The target is the addiction module toxin RelE from Burkholderia.

Target sequence: MAIKSIRRKARFQKEYDGLTDELRGQVDDALRDLMSDPIPAGRRFHSLNGFKNPKIYTIDVTSNKAYKISVEIDGTCATLRRVATHREIDRAP

Starting nanobody binder, numbered sequentially along the chain: EVQLVESGGGLVQTGDSLRLSCAASGSIRHADYMAWFRQAPGKQRELVARVSRDGSTDYADFAKVRFTISRDTAKQTVYLQMSSLRPEDTAVYYCAVKGFLYGYWGQGTQVTVSS

All structures and binding effects described here came from computational prediction, not from measurement.

## Variant 1

The binder mutations H30K, D32K and L101H had a strongly negative predicted effect, leaving no reliable binding pose. In CDR1, H30 had hydrogen-bonded to target E22 and D29, and D32 had formed a salt bridge with target R32. In CDR3, L101 had packed against target R8, F12, Y16 and L31. Lysine facing arginine and polar histidine in a largely hydrophobic site were both plausible liabilities.

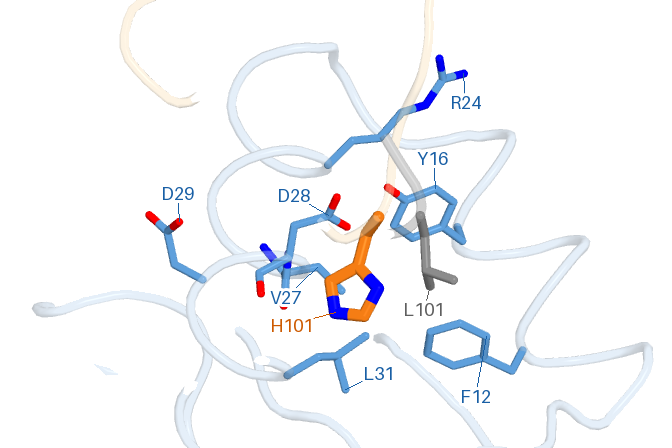
L101H overlaid on the earlier pose near target F12, Y16 and L31, with the old side chain gray, the new one orange and target residues blue. These views use one predicted model apiece and draw its polar contacts as dashes; only those that persist from model to model count as bonds in the text.

## Variant 2

L101I with Y104K was predicted to stabilize the complex greatly. Isoleucine kept all of leucine's contacts, including the backbone hydrogen bond to target D28. In CDR3, K104 replaced tyrosine's hydrogen bond to target D21 with a salt bridge, a likely benefit despite the nearby positive charge of target R24. Binder Y102 also gained contact with D21, while H30 lost several contacts. This variant became the parent sequence.

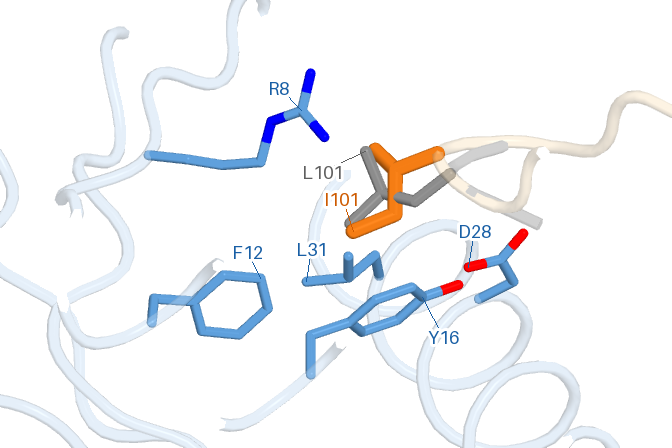
L101I among target R8, F12, Y16, D28 and L31.

## Variant 3

With D32E and M34V in CDR1, the design was expected to be a much weaker binder. The longer glutamate still paired with target R32, and position 34 had no steady target contact before or after. Binder V2 and Y102 each lost an interaction with target D21, but the contacts did not clearly explain so large a drop.

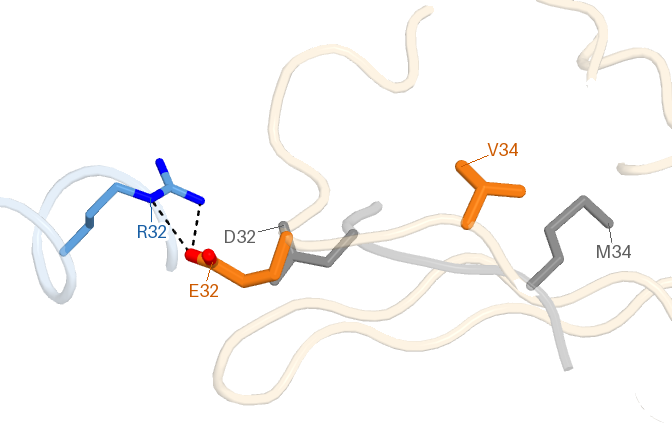
D32E and M34V, shown with target R32.

## Variant 4

Y102D and K104D were predicted to be highly damaging, and no dependable pose emerged. Binder Y102 had packed against target D21 and R24, and K104 had paired with D21. Two new carboxylates near that aspartate probably replaced attraction with repulsion.

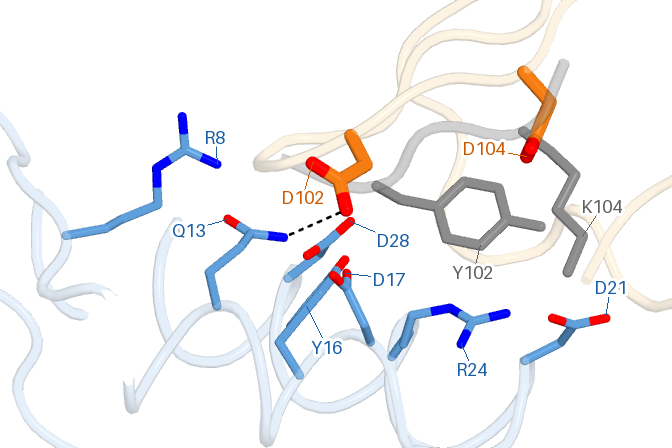
Y102D and K104D near target Y16, D21, R24 and D28.

## Variant 5

Combining D32E with I101H was predicted to destabilize the complex severely, leaving its arrangement uncertain. Glutamate had already proved able to reach target R32, although in a poor variant. Histidine may have added a penalty by placing polar atoms against target F12 and L31.

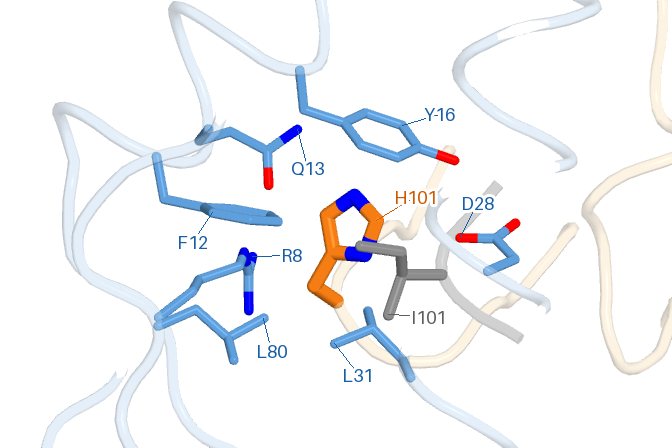
I101H beside target F12, Y16, D28 and L31.

## Variant 6

The predicted effect of F100Y, I101K and G103R in CDR3 was strongly negative, with no credible pose. Binder F100 had packed against target I6, D28, L31, R32 and M35, while G103 only grazed R24. Burying a hydroxyl and a charge at the two hydrophobic positions was probably costly.

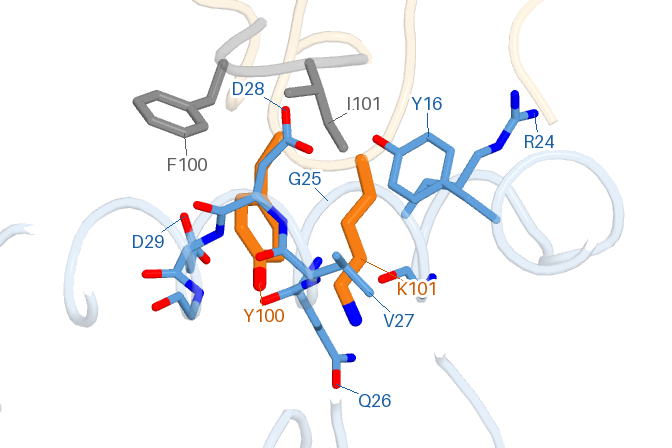
F100Y and I101K overlaid on the earlier pose near target Y16, R24 and D28.

## Variant 7

H30L, D32E and G103W together gave what was expected to be a far weaker binder, which could not be placed reliably. H30 had rested against target G25, and D32 had paired with target R32. Tryptophan might have crowded the loop near target R24, but the cause remained unresolved.

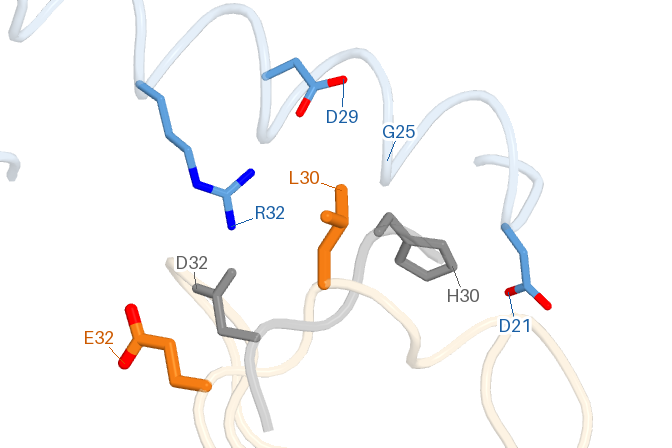
H30L and D32E near target G25, D29 and R32.

## Variant 8

I101L with Y102M was predicted to be tolerated, with essentially no change. Leucine matched isoleucine's contacts. Methionine lost tyrosine's interactions with target D21 but kept the packing on R24 and the backbone hydrogen bonds to Y16 and D28, suggesting that the aromatic ring was dispensable. The parent sequence was retained.

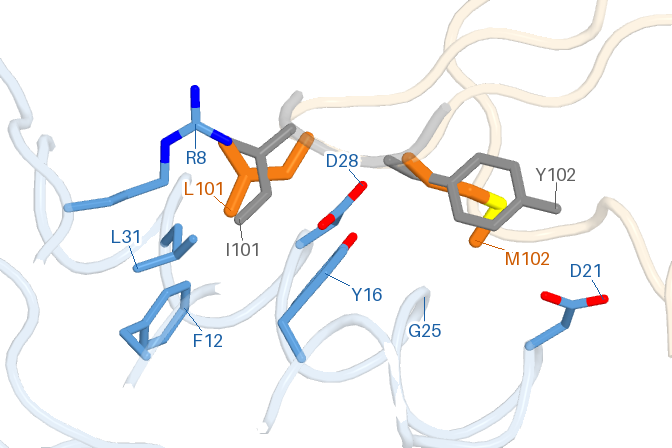
I101L and Y102M with target F12, Y16, D21, D28 and L31.

## Variant 9

R29P in CDR1, together with R53S and D54G in CDR2, was predicted to be advantageous. Binder R29 had no steady contact in the parent sequence, whereas proline packed against target G25, which H30 no longer touched. Serine removed a positive charge near target R32, and position 54 made no steady contact either way. New packing or reduced repulsion could have explained the gain. All three mutations entered the parent sequence.

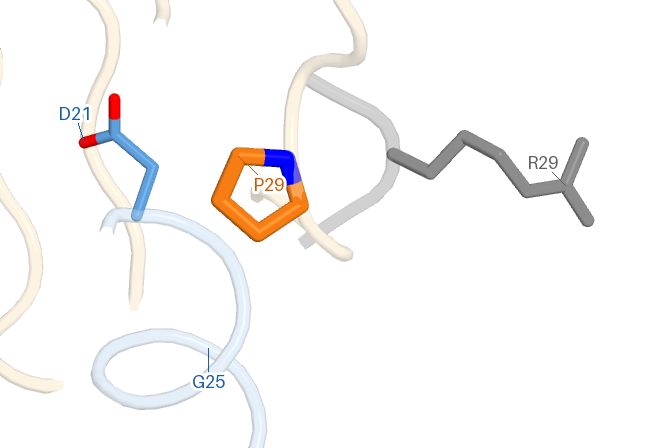
R29P beside target D21 and G25.

## Variant 10

P29S, I101L and K104Y were predicted to destabilize the complex markedly. Serine lost proline's packing on target G25, while leucine preserved the contacts at 101. Tyrosine hydrogen-bonded to target D21 and R24, but the salt bridge disappeared, as did binder Y102's contacts with D21. New contacts from binder H30 apparently did not compensate.

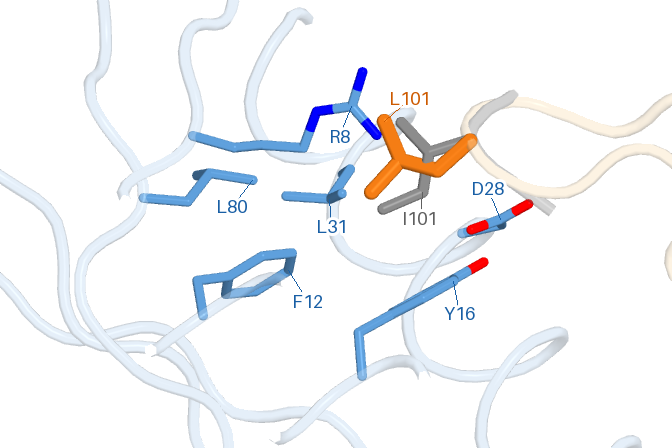
I101L among target R8, F12, Y16 and L31.

## Variant 11

For G99N and G103D in CDR3, the predicted effect was sharply negative, and no trustworthy pose was found. G99 had lightly touched target D28 and R32, and G103 had made a backbone hydrogen bond to target R24. Asparagine may have lacked room, or aspartate may have been repelled by the target's acidic residues.

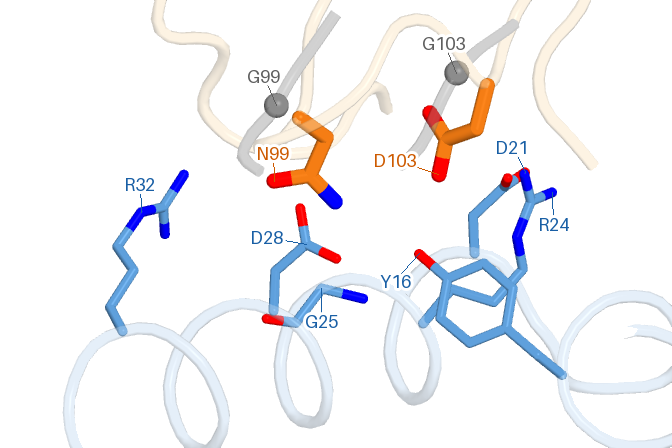
G99N and G103D overlaid on the earlier pose near target R24, D28 and R32.

## Variant 12

I101D, Y102D and G103V were predicted to be very damaging, leaving no well-defined complex. The backbones of binder residues 101 and 102 had both hydrogen-bonded to target D28. Two aspartates there would be expected to repel that residue while sacrificing the packing on target F12, L31 and R24.

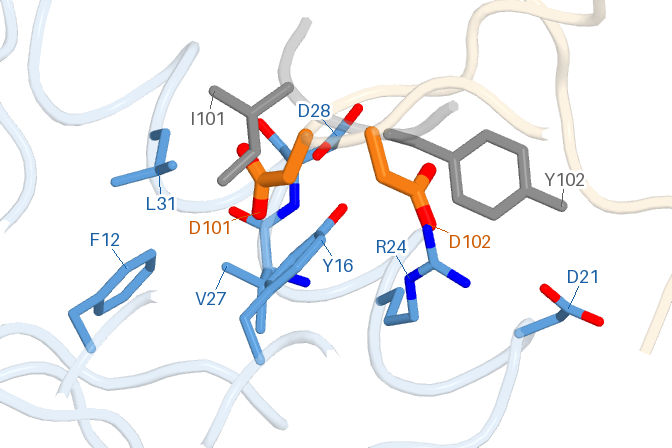
I101D and Y102D overlaid on the earlier pose near target F12, Y16, R24 and D28.

## Variant 13

The variant carrying P29L, F100L and G103R was expected to be a weaker binder. L29 lost the contact with target G25. L100 still packed on target L31, R32 and M35 but no longer on I6 or D28, suggesting that it filled the site less well. R103 kept the backbone hydrogen bond to target R24, so a large side chain could fit there.

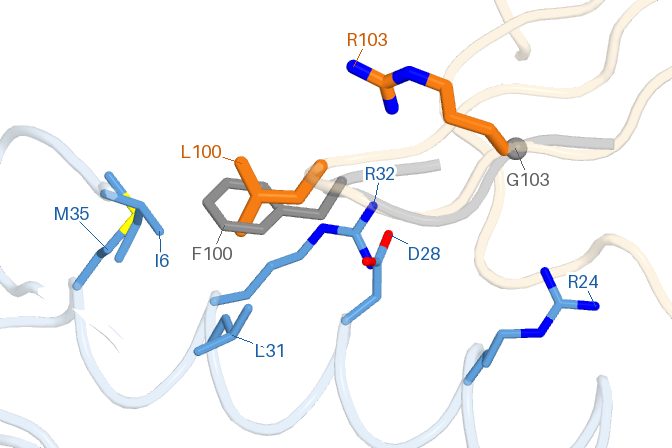
F100L and G103R with target I6, R24, L31, R32 and M35.

## Variant 14

Pairing I101F with Y102E had a strongly negative predicted effect, and the pose became uncertain. Phenylalanine was hydrophobic but possibly too bulky for isoleucine's place beside target F12 and Y16. Glutamate, meanwhile, brought negative charge toward target D21 and D28.

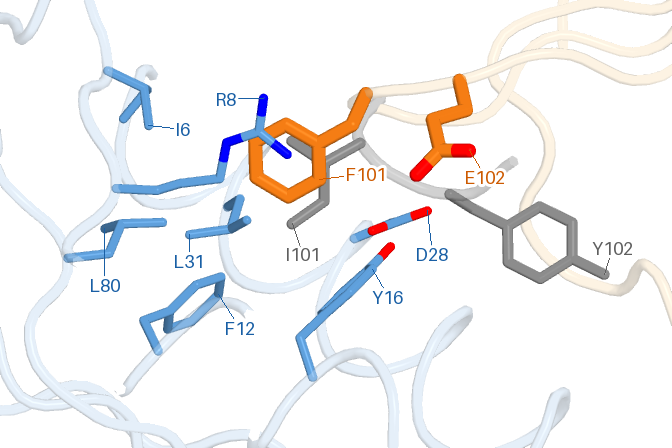
I101F and Y102E near target F12, Y16, D28 and L31.

## Variant 15

G99R and F100Y were predicted to destabilize the complex heavily, with no convincing pose. Arginine added bulk and positive charge near target R32, where glycine had needed little space. Tyrosine's hydroxyl may have suited target I6, L31 and M35 poorly.

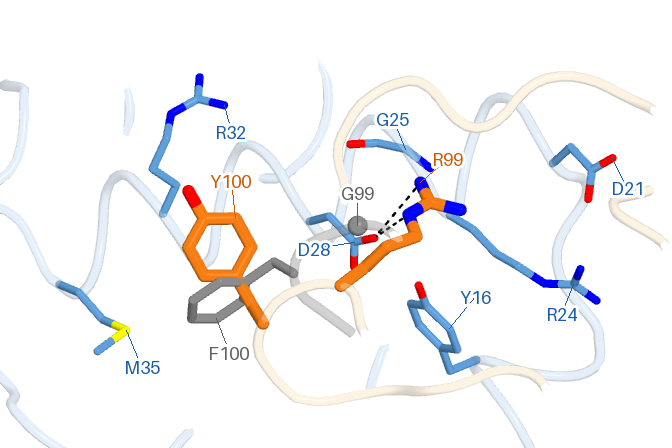
G99R and F100Y near target D28, R32 and M35.

## Variant 16

The predicted effect of D32E, F100I and G103A was negative. E32 kept the salt bridge to target R32, but I100, like leucine earlier, lost the packing on target I6 and D28. A103 lost the backbone hydrogen bond to target R24. Binder V2 and P29 also parted from target D21 and G25, respectively.

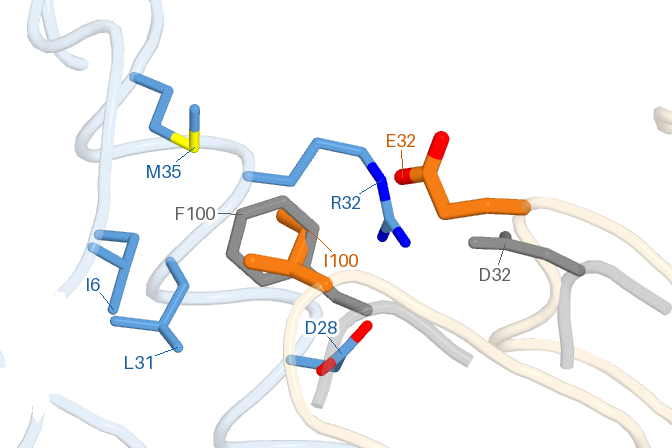
F100I and D32E with target I6, D28, L31, R32 and M35.

## Variant 17

I101L with G103L was expected to give a stronger binder. L101 kept the same contacts as isoleucine, while L103 lost the backbone hydrogen bond to target R24 and only brushed that residue. The contacts did not explain the improvement. Both mutations were carried forward.

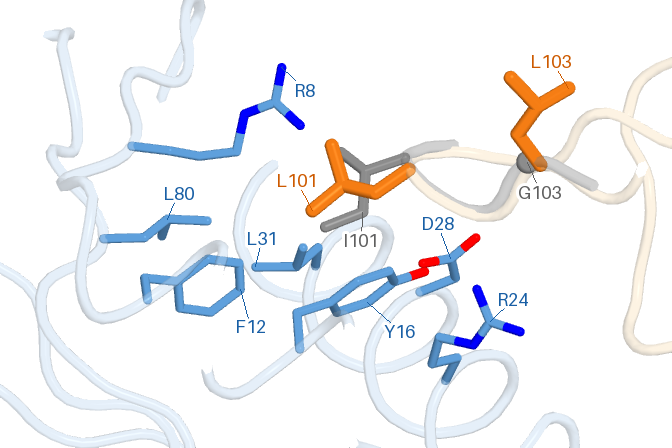
I101L and G103L with target F12, Y16, R24, D28 and L31.

## The best design and the target's preferences

Variant 17 was the best overall and was predicted to bind far more strongly than the starting design. It carried R29P, R53S, D54G, G103L and Y104K, with position 101 back at leucine.

Final sequence: EVQLVESGGGLVQTGDSLRLSCAASGSIPHADYMAWFRQAPGKQRELVARVSSGGSTDYADFAKVRFTISRDTAKQTVYLQMSSLRPEDTAVYYCAVKGFLYLKWGQGTQVTVSS

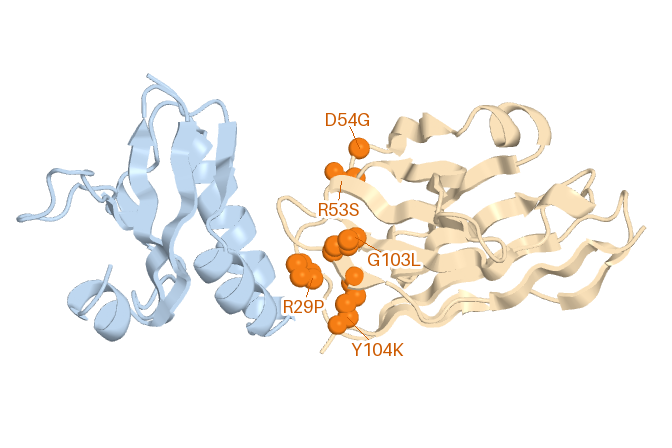
The whole final complex, with the target pale blue, the binder pale orange and side chains that differ from the start as orange spheres.

No mutation was tested alone, so preferences at individual positions were inferences. The predictions favored a hydrophobic CDR3 core, with phenylalanine at 100 against target I6, L31 and M35, and leucine or isoleucine at 101 against target F12, Y16 and L31. Position 102 accepted tyrosine or methionine, and the backbone from 100 to 102 hydrogen-bonded to target D28.

Around this core, the predictions favored binder K104 paired with target D21, binder D32 paired with target R32, and proline at 29 against target G25. Small neutral residues at 53 and 54 and leucine at 103 also appeared in improved designs.

The predictions argued against polar, charged or aromatic residues at 101, acidic residues from 102 to 104, and replacing G99 or F100. Glutamate at 32 also appeared only in designs predicted to be weaker, even when its salt bridge survived.